Sequence variation in a minibinder designed against MelA

The starting design was a 77-residue minibinder modelled against the VOC domain of MelA from Shewanella colwelliana. Its single strand paired with target strands on both sides, its N-terminal loop lay across the neighbouring surface, and the last of its three helices rested on a largely aromatic patch.

Target sequence: EVDHLTNNVHKGTMEYWSNFYKDIFGFTEVRYFDIKGSQTALISYALRSPDGSFCIPINEGKGDDRNQIDEYLKEYDGPGVQHLAFRSRDIVASLDAMEGSSIQTLDIIPEYYDTIFEKLPQVTEDRDRIKHHQILVDGDEDGYLLQIFTK

Starting binder sequence: LFFSYYRPGERSHRINLPLKNGDNAVELFGGDDDIGITYDEMKRIAELAKRAQRTGSPEDFRELLSYILEVQRRIRQ

Co-folded model of the target and the binder:
């Protein structure tokens, strides 16, 4: 499935795009405390489809050209889709199938895996395979996320 | 920019693809049984997403989202 797309928008246009998704598609606001993550790239606003299968995080630019959102808006001359995220039932199987391809993932310092499983002992997936594929792990006792980022 | 969120009670596996670098993802992830999106569906999603990125047009976003939701309905049947 498609898990989400990230929408970068100009300063002052958050409400326009939010209403666009709500009015046309019946999306509902995902309240901030309903989203958990231990990593710092927290979004302040997201919308979810009526069936809950698809989300749109909205990143609003600051208008100061000193951040990645404003750089995007300048490069593409306006709002747009910054990335797509796909949901897999088995990320290890999906990454095994693409092994040896030209797709590059972000490199993760091996020492990350020395401590992350102590913080997240509830992760049931094979730790050696997680490390092999450089899969990022985030979560808490209530839930967790395995993800990779392509370059 | 890392986007890292999950819902309470969620256990999720995600593959994040910056749109500018995603030209090969269709061939690698299209038809993957664990993702559940066919090759043709993935190709159309990628084409619609690139158009929405290039134009920034609400009409192109509407077309992209309408198609994604159609695909998700097929998968969840």
């Amino acid at each position: 499935e498609v898990d989400h797309l990230t929408n970068n928008v100009h300063k002052g246009t958050m409400e326009y795009w939010s209403n666009f998704y709500k009015d046309i598609f019946g999306f509902t606001e995902v309240r901030y405390f309903d989203i958990k993550g231990s990593q710092t790239a927290l979004i302040s606003y997201a919308l979810r489809s009526p069936d809950g299968s698809f989300c749109i995080p909205i990143n609003e630019g600051k208008g100061d050209d000193r951040n990645q959102i404003d750089e995007y808006l300048k490069e593409y001359d306006g709002p747009g889709v910054q990335h797509l995220a796909f949901r897999s039932r088995d990320i290890v199987a999906s990454l095994d199938a693409m092994e040896g391809s030209s797709i590059q993932t972000l490199d993760i310092i091996p020492e990350y895996y020395d401590t992350i499983f102590e913080k997240l002992p509830q992760v049931t997936e094979d730790r050696d395979r997680i490390k092999h594929h450089q899969i990022l792990v985030d979560g808490d006792e209530d839930g967790y996320l395995l993800q990779i980022f392509t370059k | 920019l890392f986007f890292s969120y999950y819902r309470p009670g969620e256990r999720s596996h995600r593959i994040n693809l910056p749109l500018k670098n995603g030209d090969n993802a269709v061939e690698l992830f299209g038809g993957d049984d664990d993702i559940g999106i066919t090759y043709d569906e993935m190709k159309r999603i990628a084409e619609l997403a690139k158009r929405a990125q290039r134009t920034g047009s609400p009409e192109d976003f509407r077309e992209l989202l309408s198609y994604i939701l159609e695909v998700q309905r097929r998968i969840r049947q």

All structures and rankings described here came from computed predictions of the interface, and no affinity was measured. Each candidate was compared with the parent sequence, the best design up to that point.

The first candidate carried L17W, G56L and I75Y. In the binder strand, L17 lay against target F86 and T150; loop residue G56 grazed target W17 and P79, and I75 in the third helix touched target E1. The ranking was essentially unchanged, and the parent sequence stood. The tryptophan shifted onto target L84, the leucine met target P79 and the tyrosine stayed on target E1, so the added bulk brought no evident benefit.

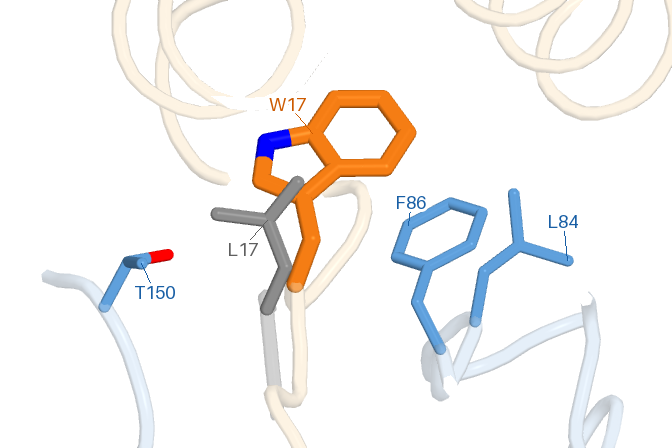
L17W beside target L84, F86 and T150, with the old side chain gray, the new one orange and target residues blue. Each close-up shows one of several predicted models, with close polar atoms joined by dashes; the text counts only contacts that most of the models share.

F2P altered a loop phenylalanine that rested on target L106 and F149. This candidate ranked higher and became the parent sequence. Proline kept both contacts, while binder Y6 gained a hydrogen bond to the backbone of target G143. The proline ring restricts the backbone and may have favoured a better loop arrangement.

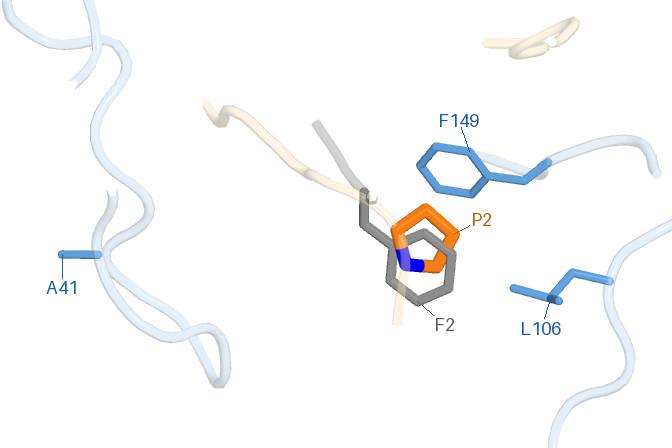
F2P with target A41, L106 and F149.

F3Y, E10Y and D32L all fell in binder loops. F3 only brushed target L42 and F149, E10 shared a backbone hydrogen bond with target Y144, and D32 bonded to target S94. The candidate ranked level with its parent. Y3 gained a hydrogen bond to target Q68 and L32 reached target M98, perhaps offsetting the bonds lost at the binder's positions 10 and 32.

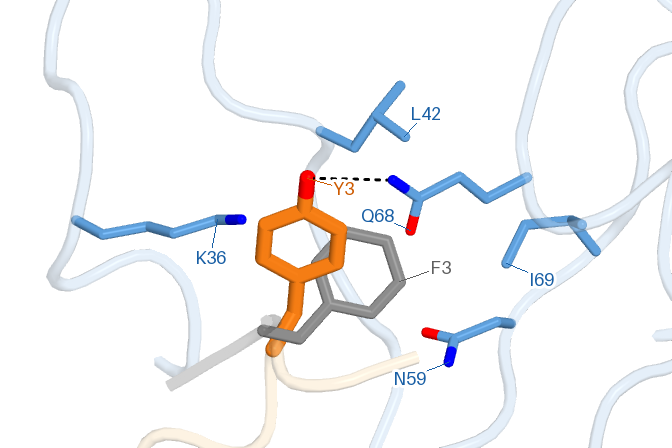
F3Y among target K36, L42, Q68 and I69.

L17I and I75R replaced the strand leucine on target F86 and T150 and the helical isoleucine on target E1. The pair ranked higher, and both were carried forward. I17 retained target F86 and its backbone pairing with target L84, whereas R75 scarcely reached target E1. The contacts do not explain the gain, although isoleucine generally suits strands and arginine suits exposed helices.

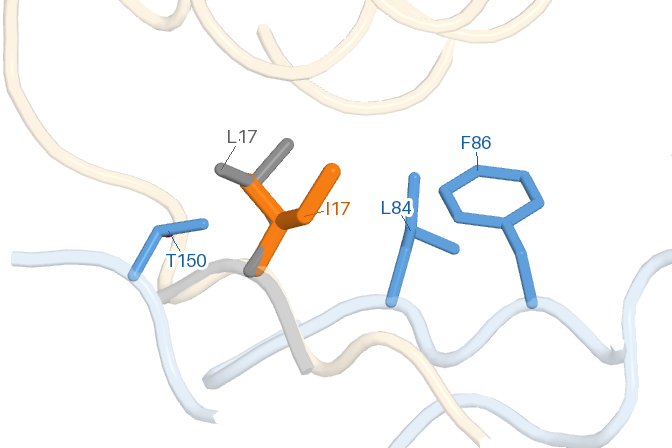
L17I near target L84, F86 and T150.

The next candidate combined P2W, N16F and R62M. P2 touched target L106 and F149, strand residue N16 hydrogen-bonded to target Q147 and I148, and helical R62 lay on target I24 and F25. It ranked far lower. W2 moved towards target Q68, M62 lost target I24, and F16 kept its backbone pairing but exchanged side-chain hydrogen bonds for packing. Losing that polar fit was plausibly costly, though no substitution was isolated.

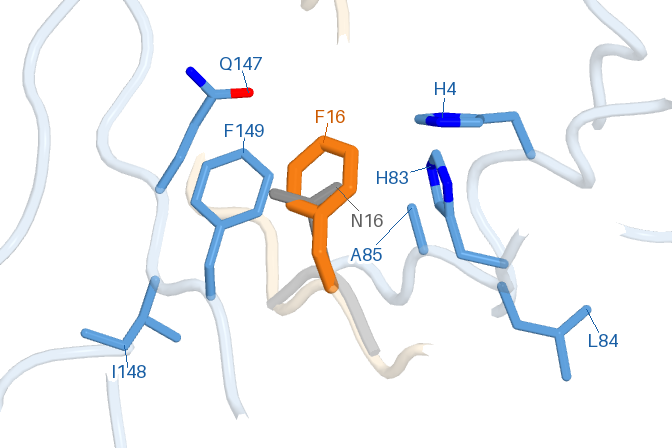
N16F among target H4, H83, A85, Q147 and F149.

S12T and P18K changed the strand, and Q53L the second helix. S12 paired with target Y144 and L146, P18 touched target T150, and Q53 lay on target Y76 while bonding to the backbone of target V81. A far lower ranking followed. T12 preserved the pairing, K18 reached target Y76, and L53 was left with little contact. The missing glutamine hydrogen bond or the loss of proline's rigidity may have contributed.

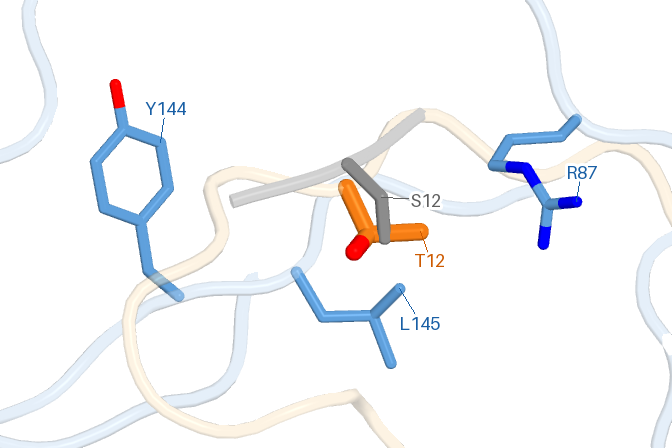
S12T with target R87, Y144 and L145.

Y6L, Q53M and Q72K were tested together. Loop residue Y6 hydrogen-bonded to target D140 and G143, Q53 to target V81, and Q72, in the third helix, to the backbone of target V2. The candidate ranked lower. L6 and M53 offered only packing, while K72 formed a salt bridge with target E1 but approached the like-charged target R87. Loss of the Q53 bond was shared with the preceding candidate, making it a possible cause.

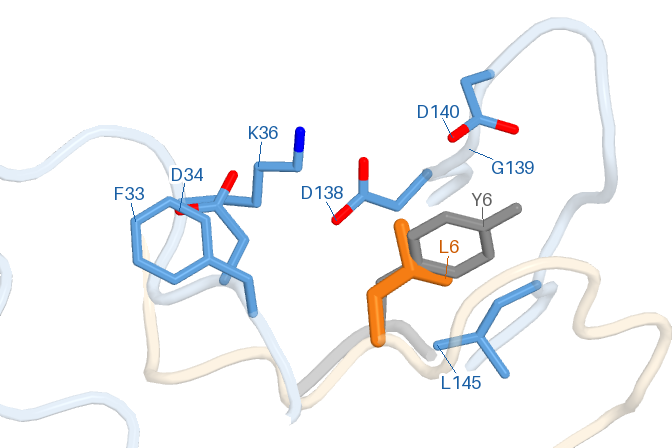
Y6L beside target D138, G139, D140 and L145.

Another candidate introduced F3T, F29Y and I37W. F3 now contacted target L42, Q68 and I69; F29 in the first helix met target M98, I103 and T150; and loop residue I37 touched target E1 and F86. This combination fell below the parent sequence. T3 touched only target I43, Y29 kept the same partners, and W37 lay on target V2 and F86. Reduced loop packing, or extra polarity and bulk at hydrophobic sites, could account for the drop.

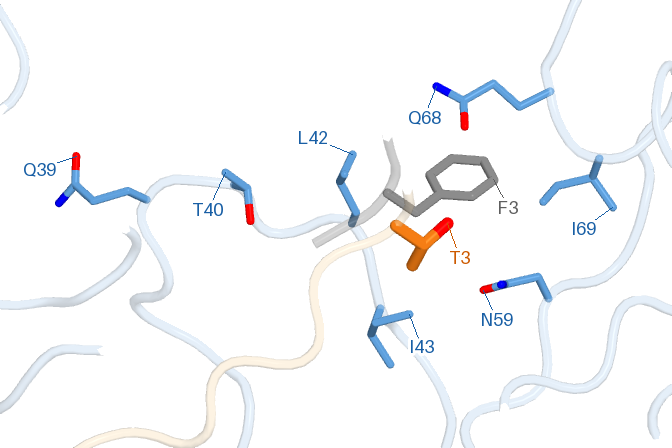
F3T near target L42, I43, Q68 and I69.

Y6I, R11P and Q72N affected the tyrosine bonded to target D140, a strand arginine salt-bridged to target E125, and the glutamine bonded to target V2. The ranking barely moved. I6 and P11 both rested on target Y144 without their predecessors' polar contacts, and N72 bonded to target V2 and S53. The lost interactions therefore seemed dispensable in this combination.

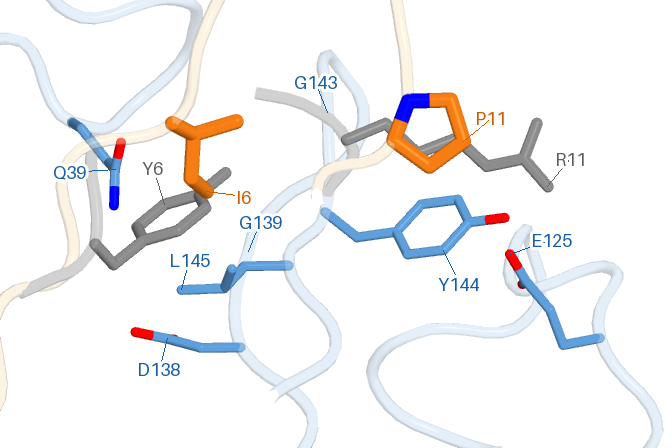
Y6I and R11P, with the old binder laid onto the new pose, near target E125, G143, Y144 and L145.

P2Y and S12N replaced the proline on target L106 and F149 and the serine paired with target Y144 and L146. Candidate and parent ranked alike. Y2 retained only target F149, while N12 bonded to the backbone of target Y144 through its side chain and touched target L145, apparently an even exchange.

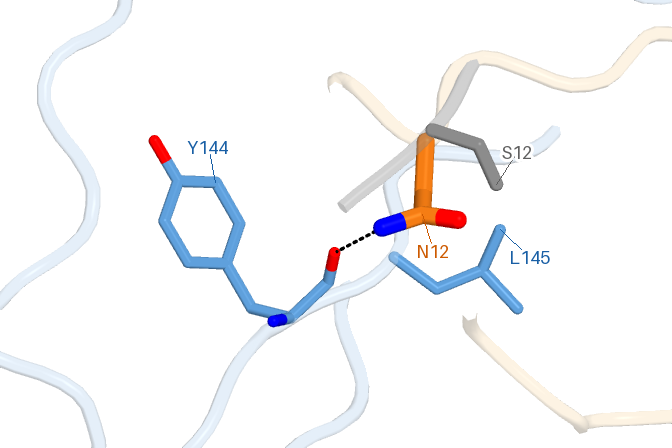
S12N beside target Y144 and L145.

I15Y, N16Q and I17F spanned consecutive strand positions, where I15 contacted target I91 and I148, N16 bonded to target Q147, and I17 touched target F86. There was no appreciable change in rank. Both aromatic residues kept the existing contacts, and Q16 bonded to target H4 as well as Q147. The strand appeared to accept larger side chains when its pairing and polar character were preserved.

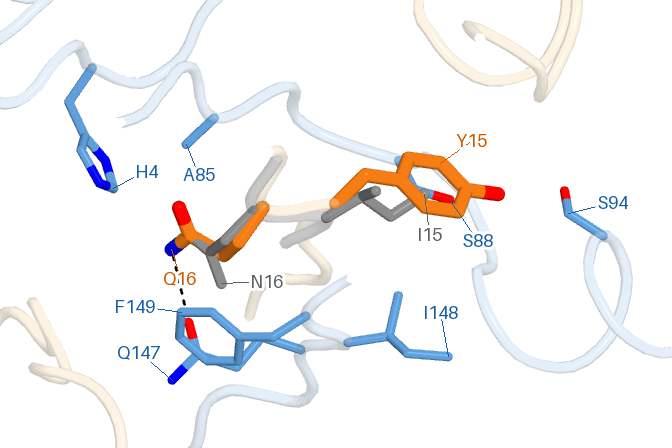
N16Q and I15Y among target H4, S88, Q147 and I148.

R11P was then paired with L19V. R11 bonded to target T124, E125 and Y144, and loop residue L19 lay against target V81 and L84. The result was comparable to the parent sequence. P11 kept only its packing on target Y144, and V19 added packing on target Q82 and H83, again suggesting that the salt bridge was not essential.

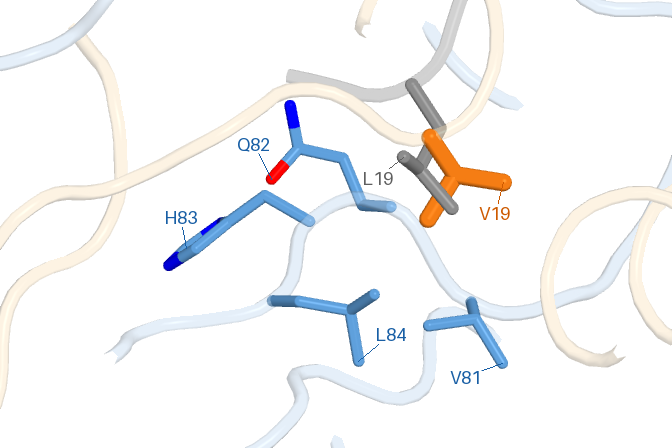
L19V with target V81, Q82, H83 and L84.

S12N alone revisited the serine whose backbone paired with target Y144 and L146. It ranked neither higher nor lower. Asparagine once more bonded to both residues and touched target L145, probably leaving the strand similarly anchored.

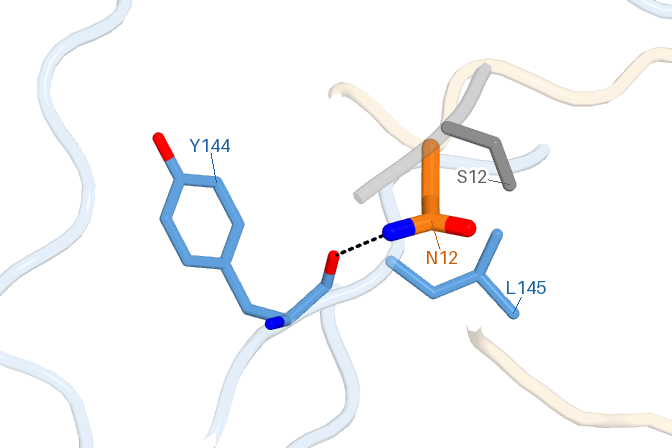
S12N near target Y144 and L145.

H13Q, I17L and P58R came next. Strand residue H13 hydrogen-bonded to target I91 and E125, I17 touched target F86, and P58 in the third helix sat against target Y16, W17 and F20. The candidate ranked lower. Q13 lost target E125 and R58 lost target W17, while L17 kept the same contacts. Either loss could have mattered, as could reversing the earlier strand substitution.

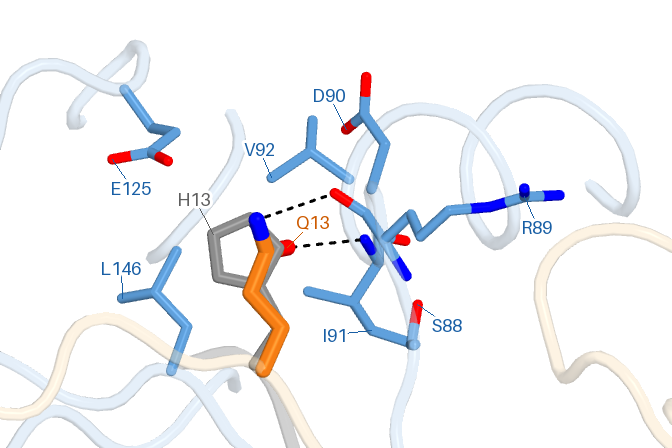
H13Q among target S88, R89, I91 and E125.

Y6R replaced the loop tyrosine that lay along target D138 to D140, Y144 and L145 and hydrogen-bonded to target D140 and G143. The candidate ranked on a par with the parent sequence. Arginine formed salt bridges with target D138 and D140 and a backbone hydrogen bond with target F33, but no longer reached target G143 or Y144. A positive charge suits this acidic patch and may have compensated for the lost tyrosine contacts.

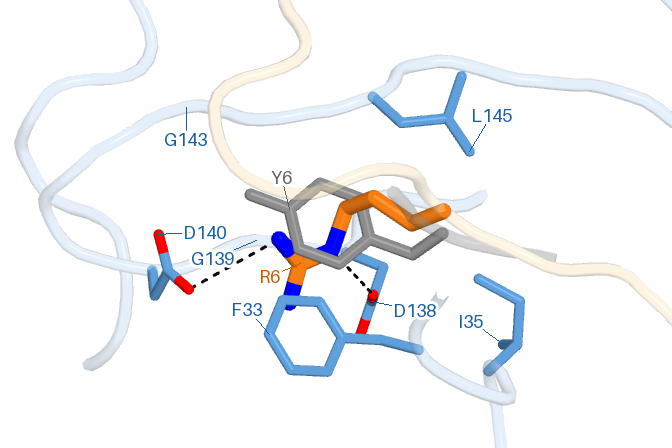
Y6R beside target F33, D138, D140 and L145.

N24A and L28A shortened side chains in the first helix, and L65V one in the third. N24 had no persistent target contact, L28 touched target I103, and L65 met target Y21, F25 and I56. This candidate ranked higher and was retained. A24 now touched target I103, A28 made little contact, and V65 lay on target F25 and F27. Binder N21 gained hydrogen bonds to target T150 and K151, and binder F29 reached target L95, suggesting that the smaller residues together let the helices settle differently.

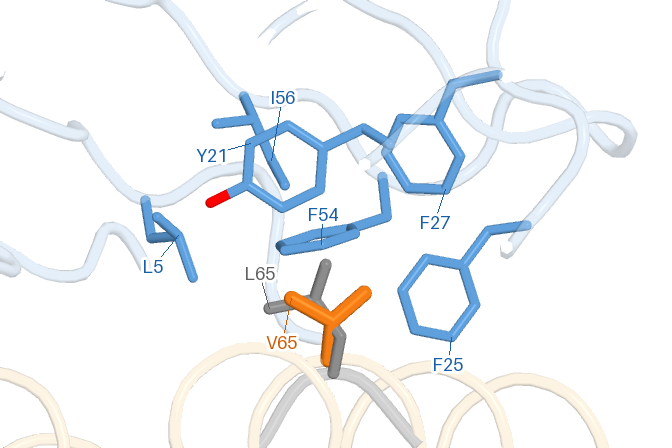
L65V among target Y21, F25, F27 and I56.

The best design thus carried F2P, L17I, N24A, L28A, L65V and I75R. It ranked far higher than the starting design, and its interface was predicted with confidence.

Final binder sequence: LPFSYYRPGERSHRINIPLKNGDAAVEAFGGDDDIGITYDEMKRIAELAKRAQRTGSPEDFRELVSYILEVQRRRRQ

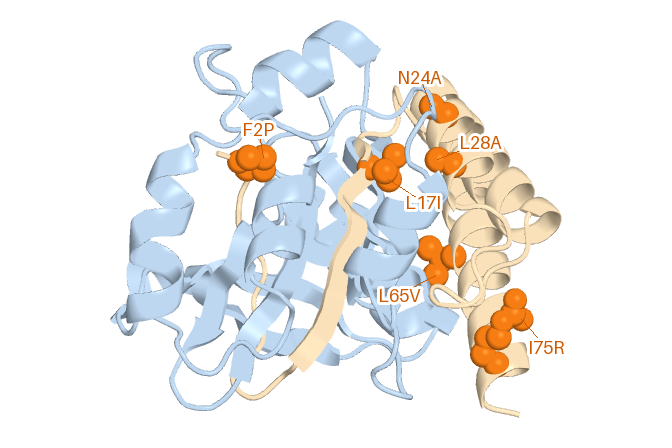
The final complex, with the target pale blue, the binder pale orange and side chains that differ from the start as orange spheres.

Overall, the predictions favoured a binder whose residues 10 to 19 paired, backbone to backbone, with target segments Q82 to S88 and Y144 to I148. Along this stretch they supported histidine at 13 towards target E125, an amide at 16 for target Q147, and hydrophobic residues at 15 and 17. The third helix covered the target's aromatic patch with P58, F61, V65, I68 and L69, while binder R14, D34 and R76 formed salt bridges with target D3, R89 and E1, respectively; most of these positions were never varied.

Proline at binder position 2 was the only gain isolated by a single substitution. Isoleucine at 17 with arginine at 75, and small side chains at 24, 28 and 65, were favoured as groups, whereas positions 6, 11 and 12 tolerated some changes. The predictions argued against replacing the hydrogen-bonding amides at 16 and 53 with hydrophobic residues, and for caution at 13, 29, 37 and 58, although each of those losses involved several substitutions at once.